Designing a minibinder for an Acidobacteriota HTH protein

The target is a DNA binding HTH domain-containing protein from Acidobacteriota.

Target sequence: MIAERLEKLVEEMVDKGVHFEDAVREFERRFIVRVLGQCDGSLTKAAGCLGMHRNTLTRKMGEYKIKKRG

Starting binder: SAEEIARERVEALRALKRLAEVFLRRSDSERQRRILREGIEVMDELIDEAEAAVARGDSRAVGRTLQRGFRALRELWKS

Structure prediction before any mutation:
Amino acid sequence: MIAERLEKLVEEMVDKGVHFEDAVREFERRFIVRVLGQCDGSLTKAAGCLGMHRNTLTRKMGEYKIKKRG
Amino acid sequence: SAEEIARERVEALRALKRLAEVFLRRSDSERQRRILREGIEVMDELIDEAEAAVARGDSRAVGRTLQRGFRALRELWKS
């Protein structure tokens, strides 16, 4: 189940001593990657699904070093 | 399915709340605990809002609610 995977991620980050801000960033990064996969790499669709402007999504992808298709 | 995708976003909000709860339990700083309690209250409101958006089929609203969750936690932590 997706809920179990997300909970395991939280536990792993806390167990490894990840700071809260970094844990939130990592969570967002993984979620963006997942949504991009669900939208077949379409930035327009993914931005809509994520509730952000496409320019914001592109900036976050650069910040998080997320590849377009891949 | 569209309903399944919308539920995943609600699950992500719940996981973000869980993250804040775990950090709250482990925090030694009363200031940080106060910030995390406020964040959890905001997350509860966002989860309720997202559940309502799922029920009416408003996937854009679900996406916006999730983004507000990420922003809320980052902004509260910076203060």

All structures and binding changes described here are computational predictions, not experimental observations.

1. Problem: What does Leu16Phe, an aromatic swap in the binder's first helix, do? Solution: The design ranks far worse than the start, which remains the current lead. Leu16 rests against the target's Phe27, whereas the Phe16 design cannot be placed reliably on the target. The ring may be too bulky for this spot.

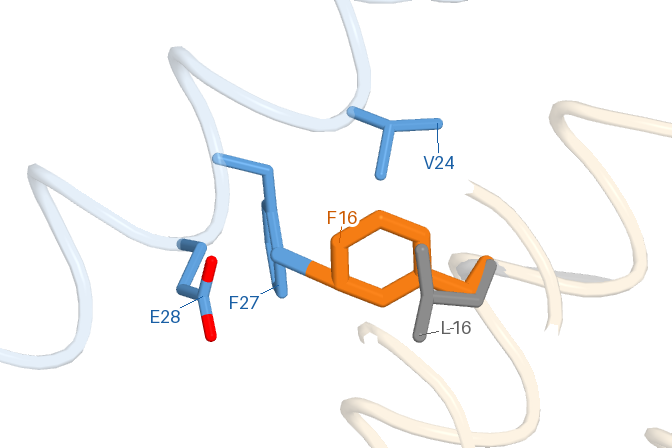
Leu16Phe is shown with the old side chain in gray, the new one in orange, and target residues Val24, Phe27 and Glu28 in blue. These views use one predicted model apiece and draw its polar contacts as dashes; the text counts only contacts that most of the models share.

2. Problem: How does Phe23Tyr, adding a hydroxyl in helix 1, fare? Solution: It is a better predicted binder and becomes the current lead. The ring still touches target Val14, His19, Phe20 and Ala23. Tyrosine also reaches target Val18 and hydrogen-bonds to its backbone, probably adding a polar anchor without sacrificing packing.

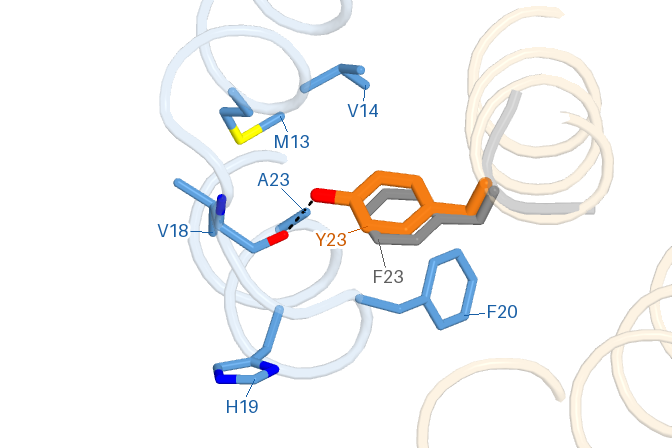
Phe23Tyr appears among target residues Val14, Val18, His19, Phe20 and Ala23.

3. Problem: Does Arg18Lys, which keeps a positive charge in helix 1, matter? Solution: The ranking is about the same, so arginine stays. Either side chain lies against target Glu7, suggesting that both suit this acidic neighbor.

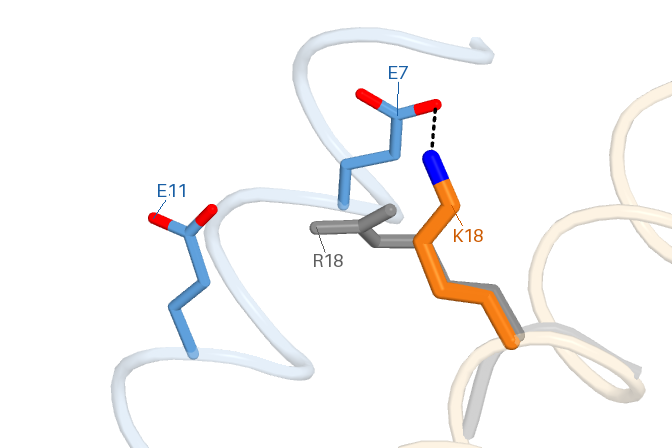
Arg18Lys is drawn beside target Glu7 and Glu11.

4. Problem: What about Lys78Arg, at the end of helix 3? Solution: It ranks level with the current lead and is not kept. Neither residue makes lasting contact with the target, which likely explains the indifference.

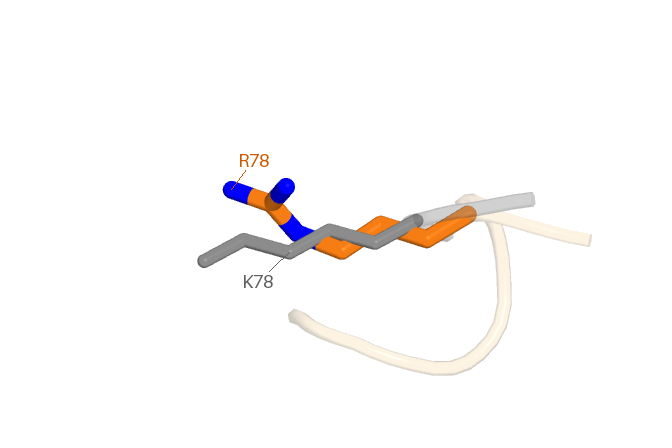
Lys78Arg is shown with no target residue near enough to draw.

5. Problem: What follows from Ala12Met/Trp77Ala, enlarging a side chain in helix 1 and shrinking one in helix 3? Solution: The pair outperforms the current lead in silico, and both swaps carry forward. Ala12 touches target Phe31, while flexible methionine also reaches Leu6 and Phe27, plausibly filling out that hydrophobic patch. Ala77 retains tryptophan's contact with target Phe20 and adds Glu21. Neither swap is tested alone, so neither can claim the credit.

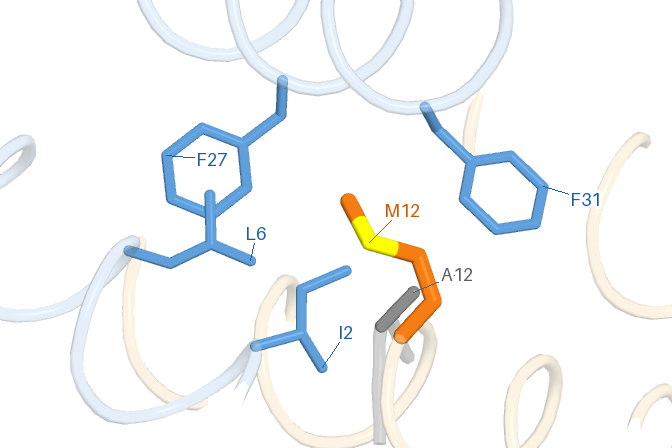
Ala12Met is shown with target Ile2, Leu6, Phe27 and Phe31.

6. Problem: How does Leu19Val, a shortening in helix 1, compare? Solution: It is a poorer predicted binder, and leucine stays. Leu19 spans target Val10, Phe20, Ala23, Val24 and Phe27, but valine misses Ala23 and Val24. Binder Leu16 also loses target Phe27. Despite new contacts elsewhere, valine seems too short for this nonpolar surface.

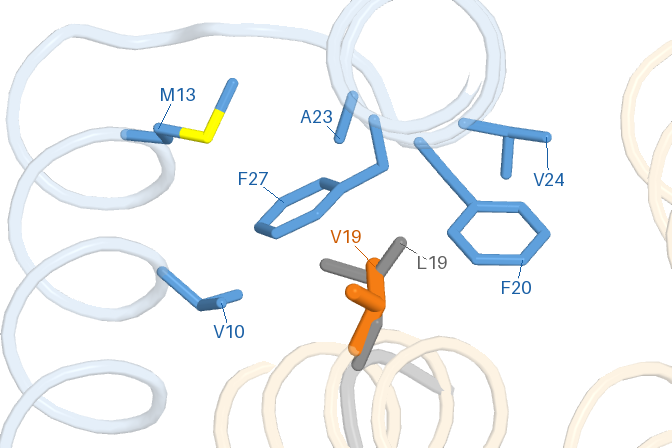
Leu19Val sits among target Val10, Phe20, Ala23, Val24 and Phe27.

7. Problem: What does the same shortening do in helix 3, as Leu73Val? Solution: The design ranks worse and is set aside. Both residues touch target Phe20 and Val24, so the local contacts do not explain the result. Farther away, binder Arg74 loses a salt bridge to target Glu63, one of several shifts that may reflect altered seating.

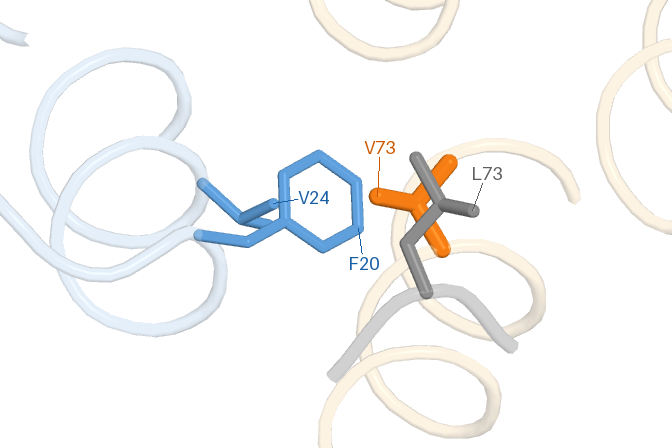
Leu73Val is drawn with target Phe20 and Val24.

8. Problem: What happens when Tyr23Phe restores the original ring in the current lead? Solution: The design underperforms in silico, so Tyr23 remains. The packing and backbone hydrogen bond with target Val18 disappear while the ring's other contacts persist. This mirrors design 2 and supports the inference that the hydroxyl matters.

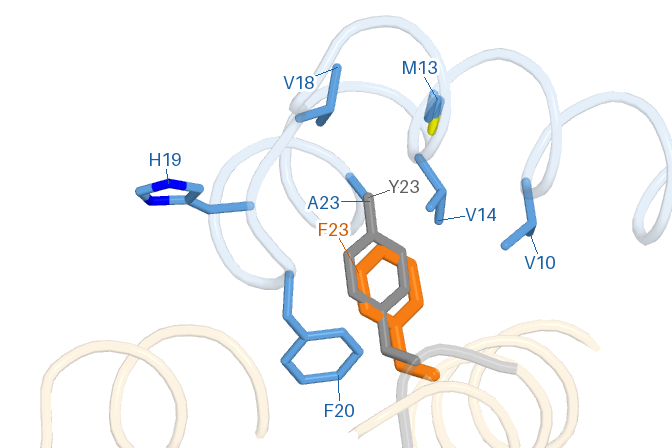
Tyr23Phe appears with target Val14, Val18, His19, Phe20 and Ala23.

9. Problem: How does Leu16Val/Gln67Tyr, spanning helices 1 and 3, perform? Solution: It ranks worse, and neither swap is kept. Val16 only grazes target Phe27, and binder Met12 loses target Leu6 and Phe27. Tyr67 meets target Met52 but gives up glutamine's packing and backbone hydrogen bond with Leu50. Either swap could be responsible.

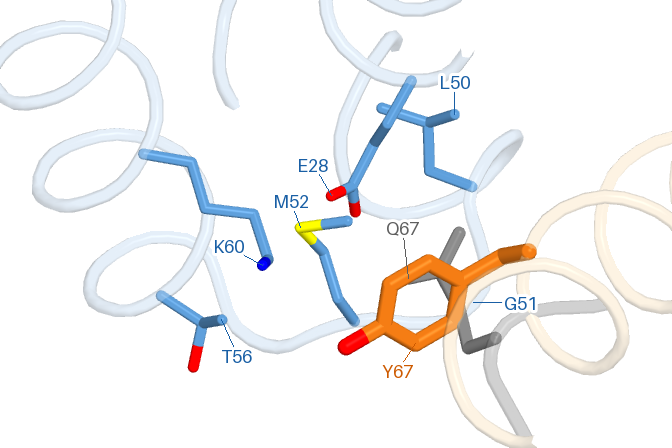
Gln67Tyr is shown near target Leu50, Gly51 and Met52.

10. Problem: What comes of adding bulk to helix 1 with Ala15Ile/Leu19Phe? Solution: The result is a far poorer predicted binder, leaving the current lead in place. Ile15 keeps alanine's contact with target Leu6 and adds Phe27, while Phe19 trades target Phe27 for Met13. Binder Glu8 loses its hydrogen bond to target Gln38. Crowding is a plausible cause, though the two swaps cannot be separated.

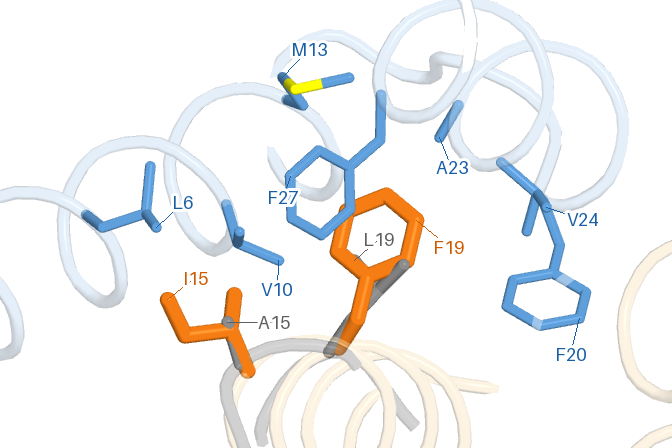
Ala15Ile/Leu19Phe is drawn with target residues including Leu6, Met13, Phe20 and Phe27.

11. Problem: Where does Phe70His/Arg74Asp, in helix 3, rank? Solution: It ranks far worse and is dropped. In the current lead, Phe70 lies against target Phe27, Glu28 and Phe31, while Arg74 forms salt bridges with target Glu28 and Glu63 and a hydrogen bond with Tyr64. The new design has no dependable bound arrangement. A more polar ring, a negative charge facing glutamates, or both may be to blame.

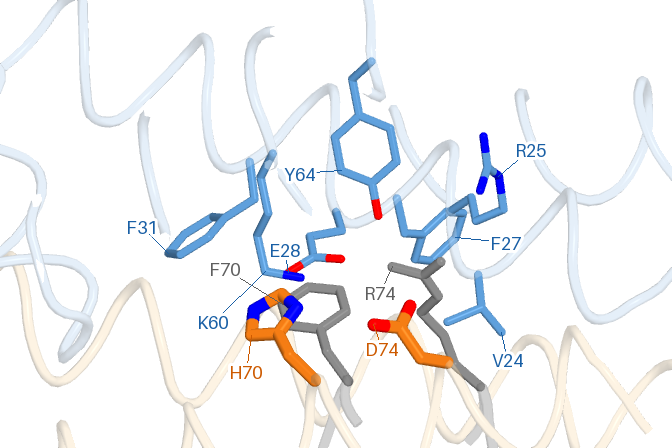
Phe70His/Arg74Asp is overlaid on the earlier design's pose, near target Phe27, Glu28, Phe31, Lys60 and Tyr64.

12. Problem: What does Ala77Ile/Lys78Gly do at the end of helix 3? Solution: It underperforms the current lead in silico and is not adopted. Like alanine, Ile77 touches target Phe20 and Glu21, and Gly78 loses only lysine's faint contact with Glu21. These contacts explain little, although glycine might loosen the helix.

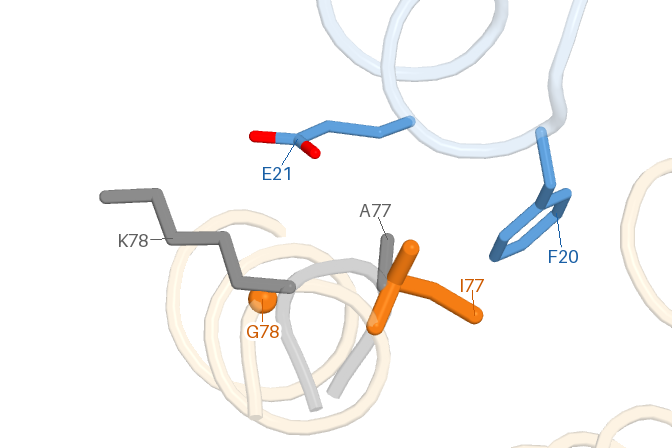
Ala77Ile/Lys78Gly appears beside target Phe20 and Glu21.

13. Problem: How does a longer side chain in helix 1, Val22Met, fare? Solution: This design is a poorer predicted binder, so valine stays. Both residues rest on target Val10. The extra length finds no new partner, and the contacts offer no clear reason for the decline.

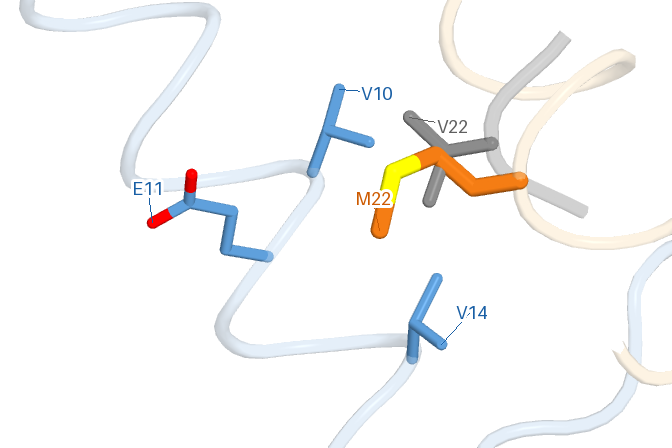
Val22Met is shown with target Val10, Glu11 and Val14.

14. Problem: What if Phe70Ile replaces a ring in helix 3 with a branched chain? Solution: The design ranks worse, and Phe70 is retained. Isoleucine still touches target Phe27, Glu28 and Phe31. However, binder Met12 and Leu19 lose target Phe27, and binder Gln67 loses its hydrogen bond to target Leu50. The ring may help seat the surrounding interface.

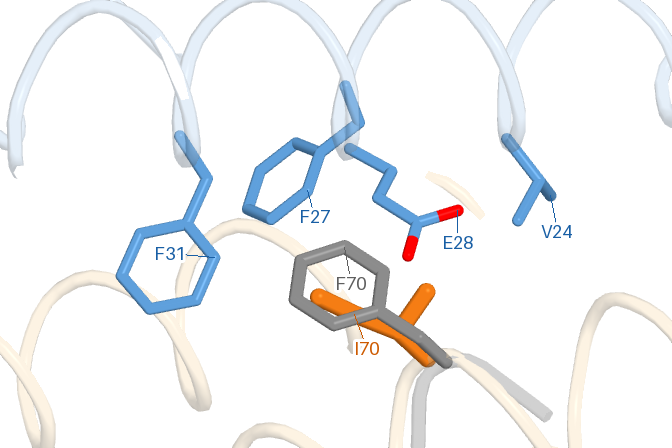
Phe70Ile is drawn among target Val24, Phe27, Glu28 and Phe31.

15. Problem: What is the effect of Arg9Ala, trimming a charged side chain in helix 1? Solution: It outperforms the current lead in silico and takes its place. Alanine still touches target Phe31 but gives up arginine's packing and backbone hydrogen bond with Cys49. Binder Ile5 now settles against target Val35, Gln38 and Cys49, suggesting that the freed space allows packing worth more than the lost bond.

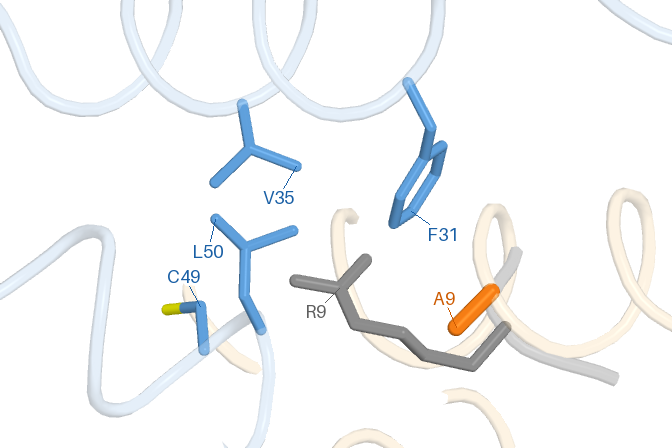
Arg9Ala is shown with target Phe31, Val35, Cys49 and Leu50.

16. Problem: Does Arg26Lys/Lys78Arg, exchanging basic residues in helices 1 and 3, change anything? Solution: Predicted binding is essentially unchanged, and the current lead stands. Lys26 preserves arginine's salt bridges to target Glu11 and Asp15 and its contact with Val14. Binder position 78 has no lasting target partner either way.

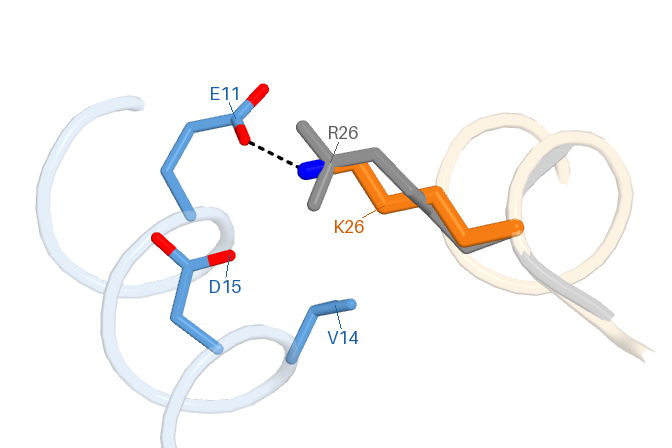
Arg26Lys appears beside target Glu11, Val14 and Asp15.

The best overall is design 15, which carries Arg9Ala/Ala12Met/Phe23Tyr/Trp77Ala. It ranks far better than the start, and its interface is predicted with confidence.

Final binder: SAEEIAREAVEMLRALKRLAEVYLRRSDSERQRRILREGIEVMDELIDEAEAAVARGDSRAVGRTLQRGFRALRELAKS

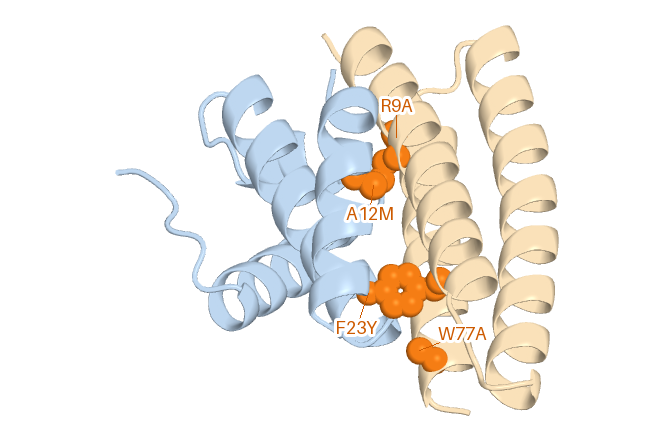
The final complex is shown with the target in pale blue, the binder in pale orange, and side chains that differ from the start as orange spheres.

Against this target, the predictions favor closely fitted hydrophobic side chains over its Phe20, Val24, Phe27 and Phe31. On the binder, that means leucine at 16, 19 and 73 and phenylalanine at 70, with valine at 22 and a small alanine at 9 that appears to make room for Ile5. Met12 and Ala77 are favored as a pair.

Around that core, the predictions favor binder Tyr23 for its bond to the backbone of target Val18. Arginine and lysine serve about equally at binder positions 18 and 26, facing target Glu7, Glu11 and Asp15. Binder Gln67 and Arg74 supply polar contacts that seem worth keeping, though neither is tested alone.

The predictions disfavor a bulky ring at binder position 16, valine at 19 or 73, methionine at 22, isoleucine at 70, and enlarging 15 and 19 together. They also argue against pairing His70 with Asp74, or Ile77 with Gly78.